The target was an RNHCP domain-containing protein from Nitrospiraceae.

Target sequence: MGNVFQSGAFLQQCFSVHPLSLNFKLFTLPDTIGIFCLNCKSRHRLTVGTITRIIGDAEWSEEGAGTKLGTCASRHQEALHVTEVSVDRDIVQFRCRECRVGFQATVSLFETYQP

Starting minibinder sequence: SNPKFQAVIAEHRKILEKLKNKPGVTKKEVKDAAFDLEFAVGFPKYELGIDVKDISDEDMREAEKLIREFVEFLESV

A model of the two together, with the target as the first chain:
């Protein structure tokens, strides 16, 4: 039984120190993103709200952002990666390398399960 | 099929049945159980010690079906 923390601090630290160790999946569970850190062996559960499409450095709210993310996840899951974690803004960002589209999700709850 | 992976599927199927028969089961309880399963089969090398190449497409489809059963049950709670 590992420790459970309702804090984004661990995920933010993982992103700051070893961002390439973060592997995320869009879960079948509604409103859920799972992140596994290969370096820390930690599990992170993010309960998410609004998903928007980001173009370049500009943040957008666009129809179909959740649908586009689902398409990327089903077609090229390996191309999706975390590009930002911000506890202060309660957001996570990720990008699809294949489609060159960025996404932002608002996060209502960060949970970290330490081994 | 991979026996260790199949054992994981069987274990989680028992968990689902227990939750379905539990009076007063909460959405949180079902979500937590579904999350454990989805994490295990999504990162099998790290969670289960099973190399992805040793999991057949059929084994993975069975796991995905069980995940959908958890989500369906979650919606009913």
């Amino acid at each position: 039984m590992g420790n459970v923390f309702q804090s984004g601090a661990f995920l933010q630290q993982c992103f700051s120190v070893h961002p390439l160790s973060l592997n995320f999946k869009l879960f079948t569970l509604p409103d859920t993103i799972g992140i596994f850190c290969l370096n820390c062996k930690s599990r992170h559960r993010l309960t998410v709200g609004t998903i928007t499409r980001i173009i370049g450095d500009a943040e957008w709210s666009e129809e179909g952002a959740g649908t586009k993310l689902g398409t990327c996840a089903s077609r090229h899951q390996e191309a999706l990666h975390v590009t930002e974690v911000s506890v202060d803004r309660d957001i996570v960002q990720f990008r699809c390398r294949e489609c060159r589209v960025g996404f932002q999700a608002t996060v209502s709850l960060f949970e970290t399960y330490q081994p | 099929s991979n026996p260790k992976f199949q054992a994981v599927i069987a274990e989680h199927r028992k968990i689902l049945e227990k939750l379905k028969n539990k009076p007063g089961v909460t959405k949180k309880e079902v979500k937590d159980a579904a999350f454990d399963l989805e994490f295990a089969v999504g990162f099998p090398k790290y969670e289960l010690g099973i190399d992805v190449k040793d999991i057949s497409d059929e084994d993975m489809r069975e796991a995905e079906k069980l995940i959908r059963e958890f989500v369906e049950f979650l919606e009913s709670v």

All structures and binding outcomes reported here were computed, and none was measured experimentally.

The first trial made the swap F43Y in a binder loop, where Phe43 lay against the target's Asn23, Lys25 and Phe36. Predicted affinity decreased, and the starting design remained the incumbent, the best design so far. The variant could not be placed reliably on the target. Tyrosine adds only a hydroxyl, so the site may have lacked room for it or penalized its burial.

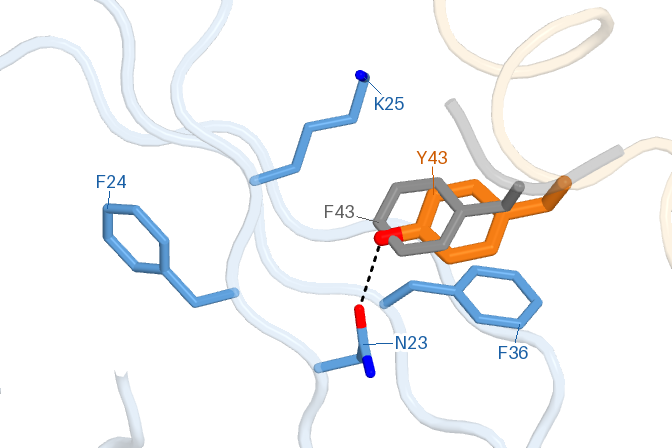
F43Y, with the old side chain in gray, the new one in orange, and target Asn23, Phe24, Lys25 and Phe36 in blue. Throughout, dashed lines are the polar contacts of just the one model drawn; some don't hold up in repeat predictions, and the text doesn't count them.

Trial 2 tested F39Y in the binder's second helix, where Phe39 touched target Phe27, Gly34, Ile35, Phe36 and Arg43. The result was a predicted loss, and the swap was dropped. No dependable model of the complex emerged, but a hydroxyl would plausibly be hard to accommodate against this largely nonpolar patch.

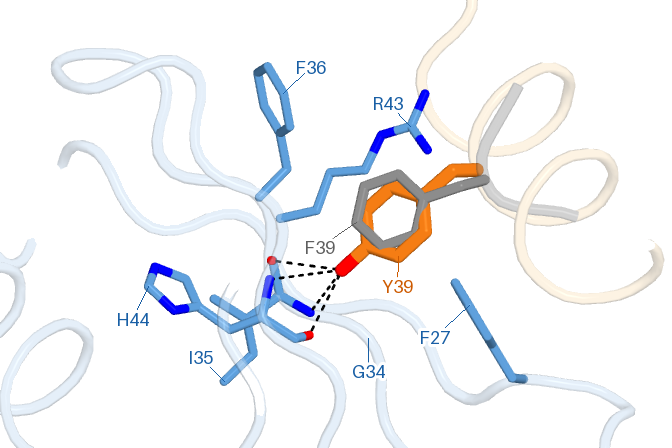
F39Y beside target Phe27, Gly34, Ile35, Phe36 and Arg43.

Trial 3 combined E38W and V71K. Binder Glu38 rested on target Phe27 and Thr28, hydrogen bonding to Thr28 and to the backbone of Thr28 and Leu29, while Val71, in the fourth helix, touched target Thr28 and Leu29. Predicted affinity was lower, and neither swap was kept. The binding geometry was uncertain. Losing the carboxylate's hydrogen bonds or putting a charge into a nonpolar contact could each have been responsible.

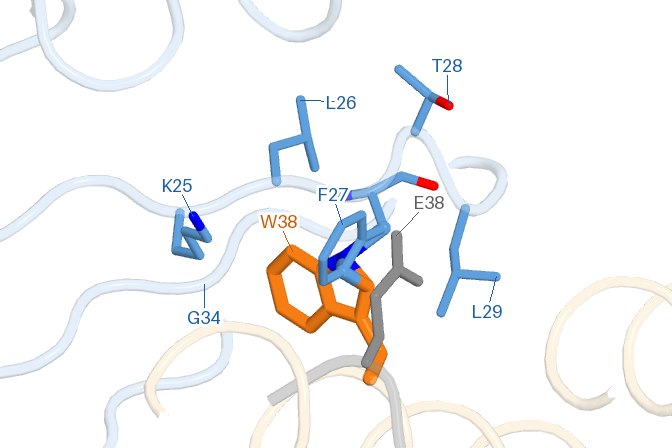
E38W near target Lys25, Phe27, Thr28 and Leu29.

Trial 4 introduced G42A in the second helix, where Gly42 only grazed target Lys25. Predicted affinity increased greatly, and the variant became the incumbent. Ala42 packed against target Lys25 and Phe27, and binder Val71 gained contact with target Pro30. The added methyl group probably filled a small gap at the interface. Alanine also favors a helical backbone more than glycine does, which may have steadied this part of the binder.

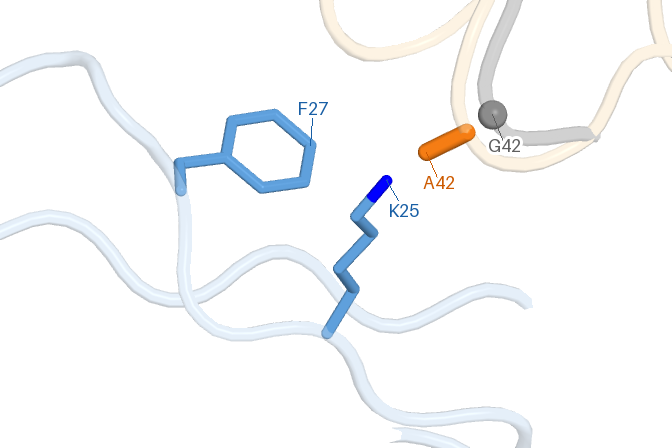
G42A next to target Lys25 and Phe27.

In trial 5, F39M replaced the ring that lay on target Phe27, Gly34, Ile35, Phe36 and Arg43. This gave a predicted gain, and Met39 was carried forward with Ala42. Methionine retained only the contacts with Phe27, Phe36 and Arg43, but the backbone of binder Ala42 now hydrogen bonded to target Lys25, and binder Glu47 reached target Phe36. A slimmer, flexible nonpolar chain may have let the neighboring residues settle more favorably.

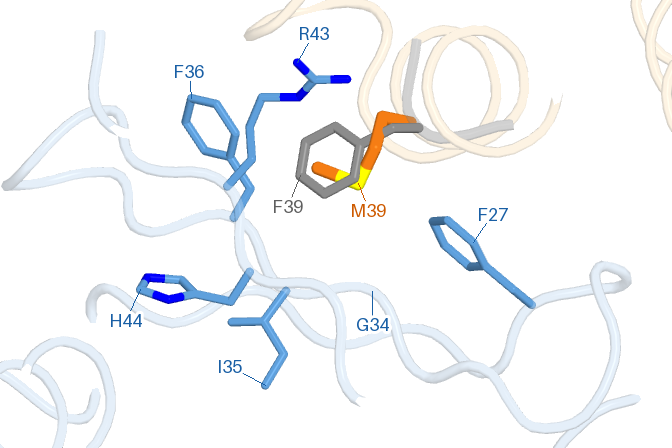
F39M among target Phe27, Gly34, Ile35, Phe36 and Arg43.

Trial 6 made the swap V71L, at a valine touching the target loop residues Thr28, Leu29 and Pro30. Predicted affinity decreased, so valine stayed. Leu71 touched the same residues, and binder Phe43 gained target Phe27, but binder Ala34 lost its contact with target Leu29. The longer side chain may have disturbed how that loop sat against the second and fourth helices.

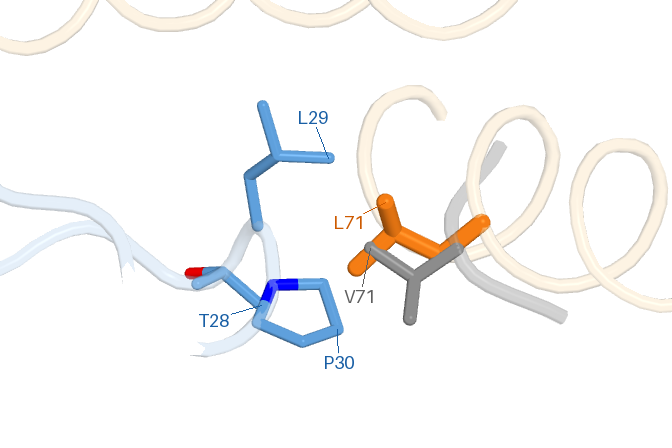
V71L against target Thr28, Leu29 and Pro30.

Trial 7 paired F35I with E38M in the second helix. Phe35 contacted target Phe27, Leu29, Thr32, Arg45 and Tyr113, and Glu38 supplied the hydrogen bonds to target Thr28 and Leu29. A large predicted loss followed, and the incumbent was retained. The model gave no trustworthy placement for this variant. The pair removed both a broad aromatic surface and a polar anchor, and their separate costs could not be assigned.

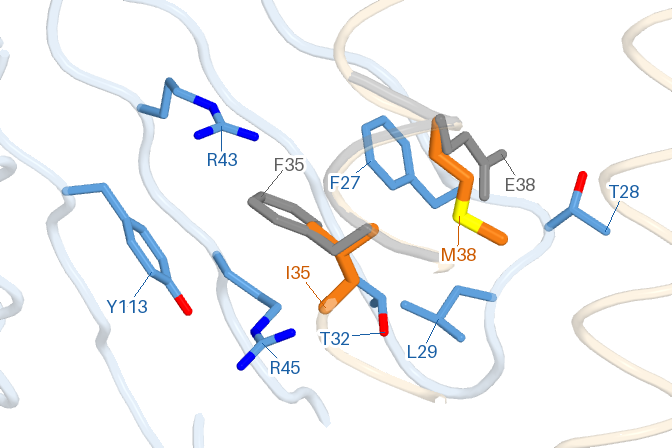
F35I and E38M, overlaid on the incumbent's pose, with target Phe27, Thr28, Leu29, Thr32, Arg45 and Tyr113.

Trial 8 tested F43M, at a ring then touching target Asn23, Lys25, Gly34 and Phe36. Predicted affinity was much lower, and Phe43 was kept. Met43 reached only Asn23 and Phe36. Although binder Met39 gained target Gly34, binder Ala42 lost its hydrogen bond to target Lys25 and its contact with Phe27, and binder Glu47 left target Phe36. The flat, rigid ring probably covered this stretch of sheet in a way that also supported its neighbors.

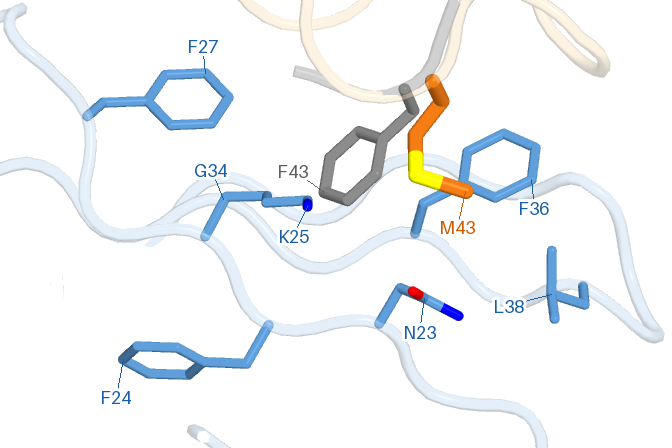
F43M with target Asn23, Lys25, Phe27, Gly34 and Phe36.

Trial 9 reversed a charge in the first helix with K14E, where Lys14 had no persistent contact with the target. Predicted affinity was essentially unchanged, and the swap was not adopted. Glu14 also stayed clear of the target, though binder Phe43 picked up target Phe27. The position was probably too far from the interface for its charge to matter.

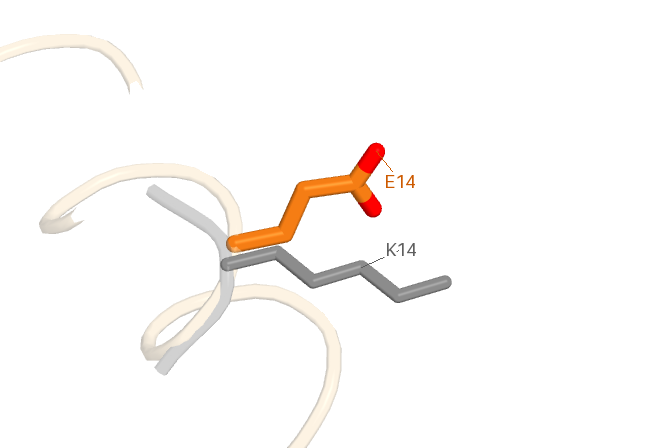
K14E, with no target residue near enough to be drawn.

In trial 10, E47V replaced a third-helix glutamate that touched target Phe36 and formed a salt bridge with target Arg43. Predicted affinity stayed about the same, and the incumbent kept Glu47. Val47 packed against both target residues, while binder Ala42 lost its packing with target Lys25 and binder Phe43 lost target Gly34. Either the salt bridge contributed little, or nonpolar contact made up for it.

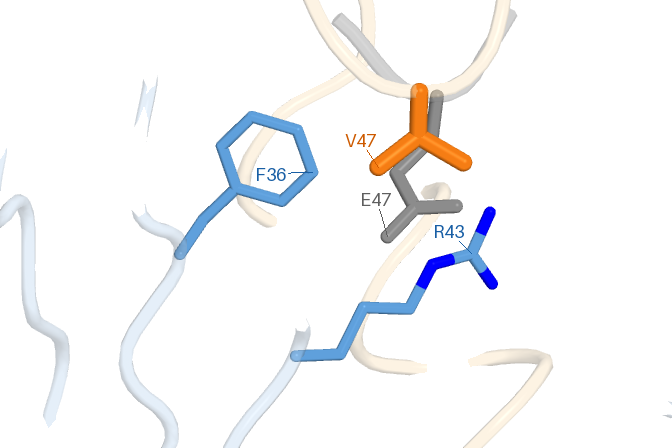
E47V beside target Phe36 and Arg43.

Trial 11 introduced M39R, where methionine sat among target Phe27, Phe36 and Arg43. Predicted affinity decreased sharply, and the swap was discarded. The new contacts could not be determined with confidence. Arginine is flexible like methionine, but it would probably have buried a positive charge in a nonpolar site, next to the target's own positive Arg43.

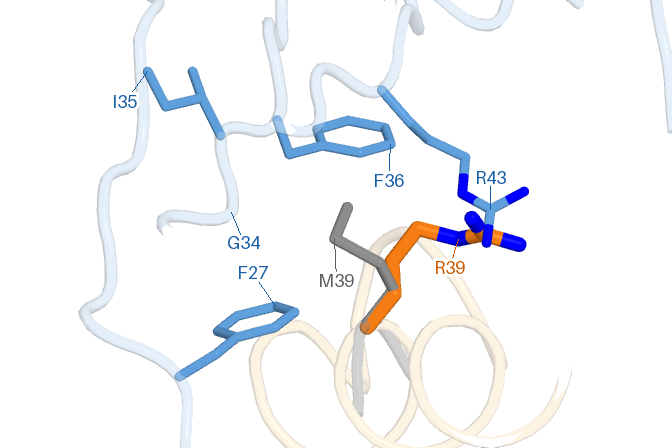
M39R, overlaid on the incumbent's pose, with target Phe27, Gly34, Ile35, Phe36 and Arg43.

Trial 12 made the swap A42F. Ala42 touched target Lys25 and Phe27 and hydrogen bonded to Lys25 through its backbone. The predicted loss was large, and alanine remained. Phe42 touched the same residues without the hydrogen bond; binder Phe35 lost target Thr32, while binder Phe43 gained target Phe27. A space suited to a methyl group apparently could not take a ring without displacing the backbone.

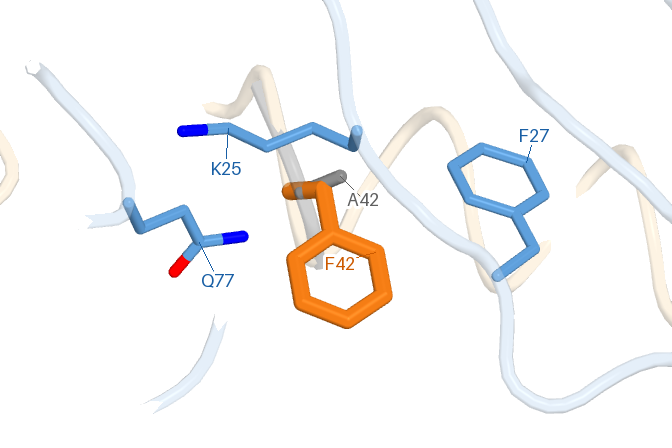
A42F near target Lys25, Phe27 and Gln77.

Trial 13 combined K28R and A40K, at second-helix positions that had no consistent target contact in the incumbent. Predicted affinity was higher, and both swaps were carried forward. Arg28 formed a salt bridge with target Glu111, and binder Phe43 gained target Phe27. Both new side chains also approached like charges, Arg28 near target Arg45 and Lys40 near target Arg43. The salt bridge may have outweighed those repulsions, but neither swap was tested alone, so the gain belonged to the pair.

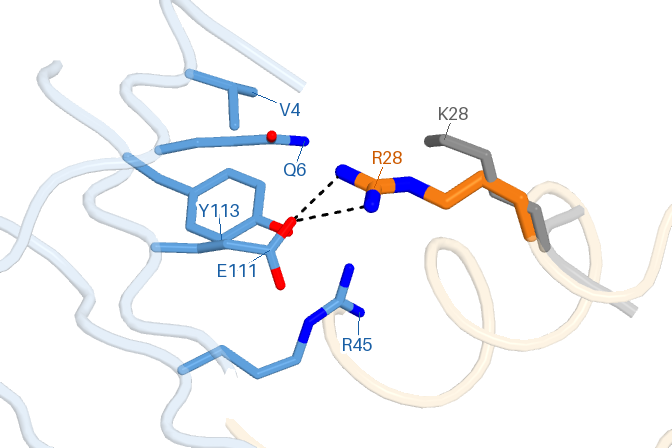
K28R with target Val4, Gln6, Arg45, Glu111 and Tyr113.

Trial 14 applied M39I to the new incumbent, in which Met39 still touched target Phe27, Phe36 and Arg43. Predicted affinity was far lower, and the swap was rejected. Ile39 kept Phe27 and Arg43 but missed Phe36. Binder Asp36 lost its salt bridge to target Arg43, and binder Phe43 lost target Phe27, while new contacts joined binder Asp32 to target Tyr113 and binder Asp36 to target Met1. Isoleucine, shorter and branched near the backbone, probably could not match methionine's reach.

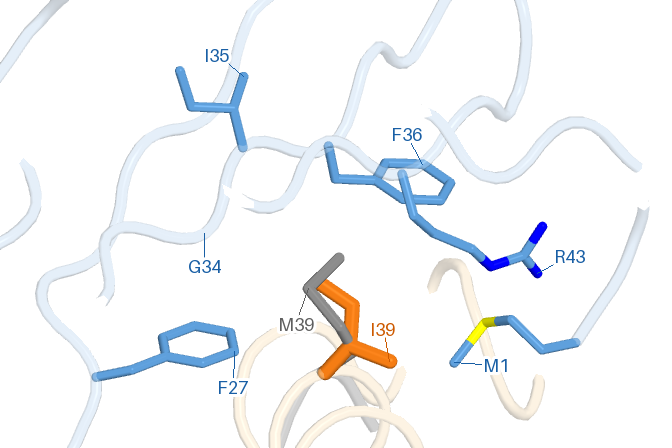
M39I with target Met1, Phe27, Phe36 and Arg43.

Trial 15 restored the starting residue with M39F, again replacing the methionine on target Phe27, Phe36 and Arg43. This produced a large predicted loss, and Met39 stayed. The ring added target Gly34 and Ile35 to those contacts, while binder Glu47 lost target Phe36. The direction agreed with trial 5 and suggested that an adaptable shape mattered more here than touching additional residues.

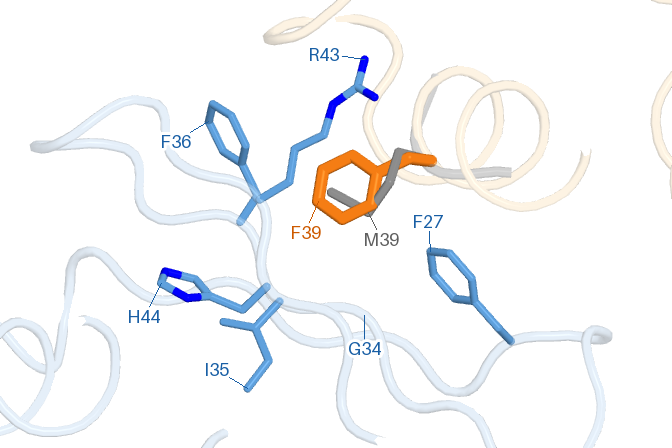
M39F against target Phe27, Gly34, Ile35, Phe36 and Arg43.

In trial 16, I67V shortened a fourth-helix side chain that rested on target Thr28. There was no appreciable change in predicted affinity, and Ile67 was retained. Val67 preserved the contact, and no others changed, so isoleucine's extra carbon appeared dispensable.

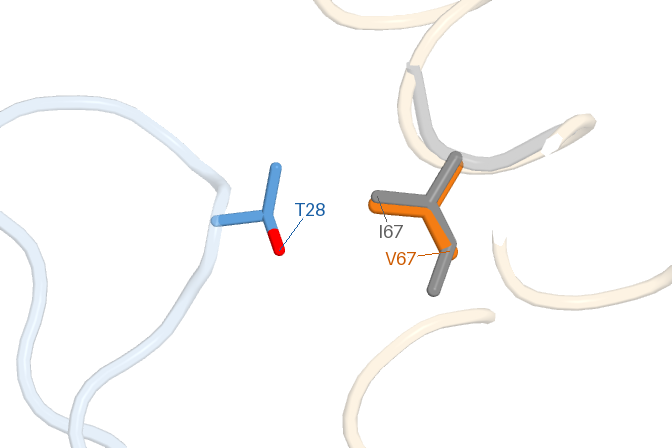
I67V next to target Thr28.

Trial 17 paired F43Y with V71S. Phe43 then touched target Asn23, Phe24, Lys25, Phe27, Gly34 and Phe36, and Val71 touched target Thr28, Leu29 and Pro30. Predicted affinity decreased greatly, leaving the incumbent in place. Tyr43 hydrogen bonded to target Asn23 but lost Phe24, Phe27 and Gly34, and Ser71 scarcely reached the target loop. Among other shifts, binder Glu38 lost its hydrogen bond to the backbone of target Leu29. Both swaps probably eroded nonpolar packing, although their shares of the loss were unresolved.

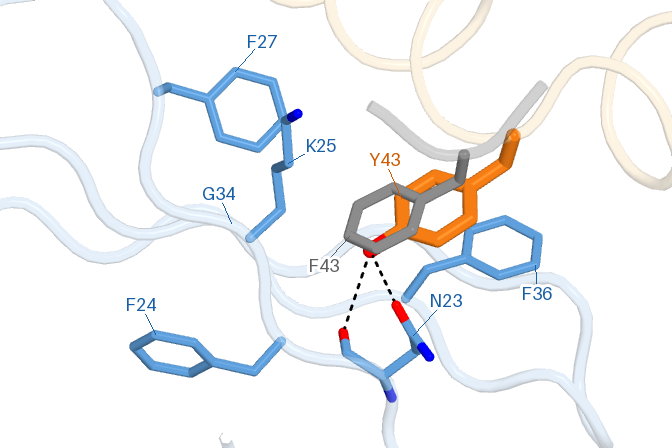
F43Y among target Asn23, Phe24, Lys25, Phe27, Gly34 and Phe36.

Trial 18 combined E38M and M39F, replacing the glutamate hydrogen bonded to target Thr28 and Leu29 and the methionine on target Phe27, Phe36 and Arg43. Predicted affinity was much lower, and neither swap was kept. Met38 touched target Phe27 and Leu29 without hydrogen bonds, and Phe39 added target Gly34. Binder Ala34 lost target Leu29, and binder Ala42 and Phe43 lost target Phe27. The missing hydrogen bonds may have contributed, but M39F alone had already caused a large predicted loss.

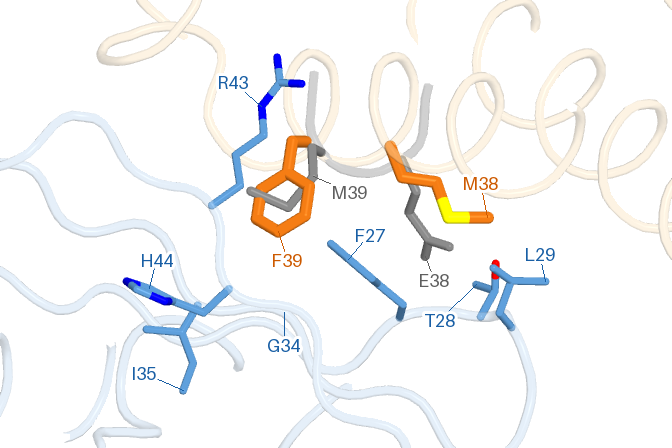
M39F and E38M with target Phe27, Thr28, Leu29, Gly34 and Arg43.

Trial 19 tested I67Y, at the isoleucine lying against target Thr28. The outcome was a large predicted loss, and the swap was dropped. Tyr67 made only marginal contact with Thr28, and binder Val71 lost target Leu29. Since valine had been tolerated, the ring was probably too bulky to sit beside this target loop.

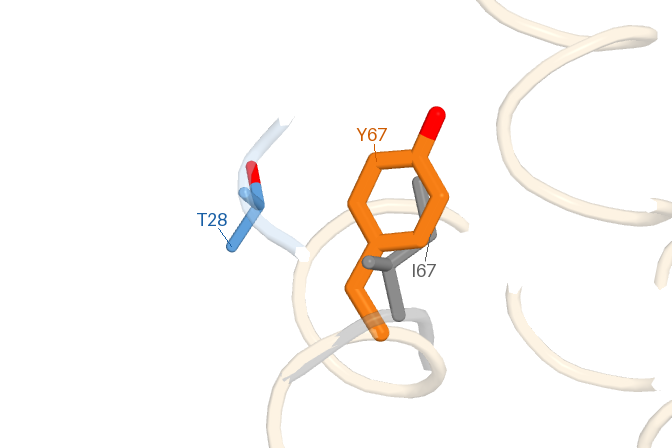
I67Y beside target Thr28.

The best design overall was the incumbent from trial 13, carrying K28R, F39M, A40K and G42A. Its predicted affinity was far higher than that of the starting design, and its interface was modelled with confidence.

Final minibinder sequence: SNPKFQAVIAEHRKILEKLKNKPGVTKREVKDAAFDLEMKVAFPKYELGIDVKDISDEDMREAEKLIREFVEFLESV

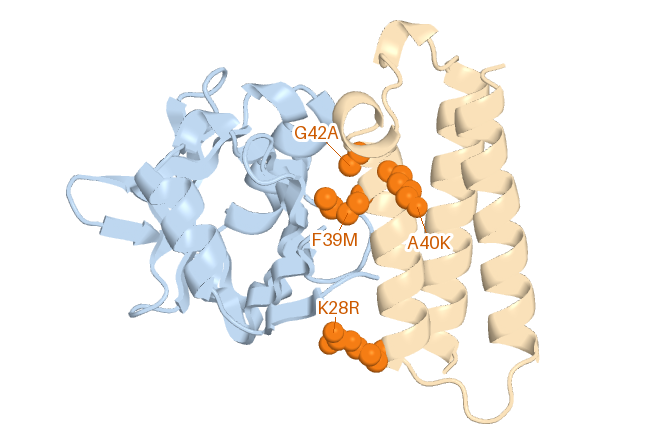
The final complex, with the target in pale blue, the binder in pale orange, and side chains that differ from the start as orange spheres.

Taken together, the predictions favored a binder that covered the target's strands around Phe27 and Phe36 with closely fitted nonpolar side chains. Binder position 39 did best with flexible, unbranched methionine, position 42 with small alanine, and position 43 with phenylalanine. Beside the target loop from Thr28 to Pro30, compact branched residues were preferred: isoleucine or valine at binder position 67, and valine at 71. Binder Phe35 supplied broad aromatic packing, and Glu38 hydrogen bonded to that loop. Both appeared worth preserving, although they were changed only alongside other residues.

Around this core, binder Asp32 formed a salt bridge with target Arg45, and binder Asp36 and Glu47 with target Arg43, though valine served about as well at 47. Binder Arg28, which reached target Glu111, was favored jointly with Lys40. The predictions argued against aromatic, branched or positively charged residues at binder position 39, glycine or a large ring at 42, tyrosine or methionine at 43, and added bulk at 67 or 71.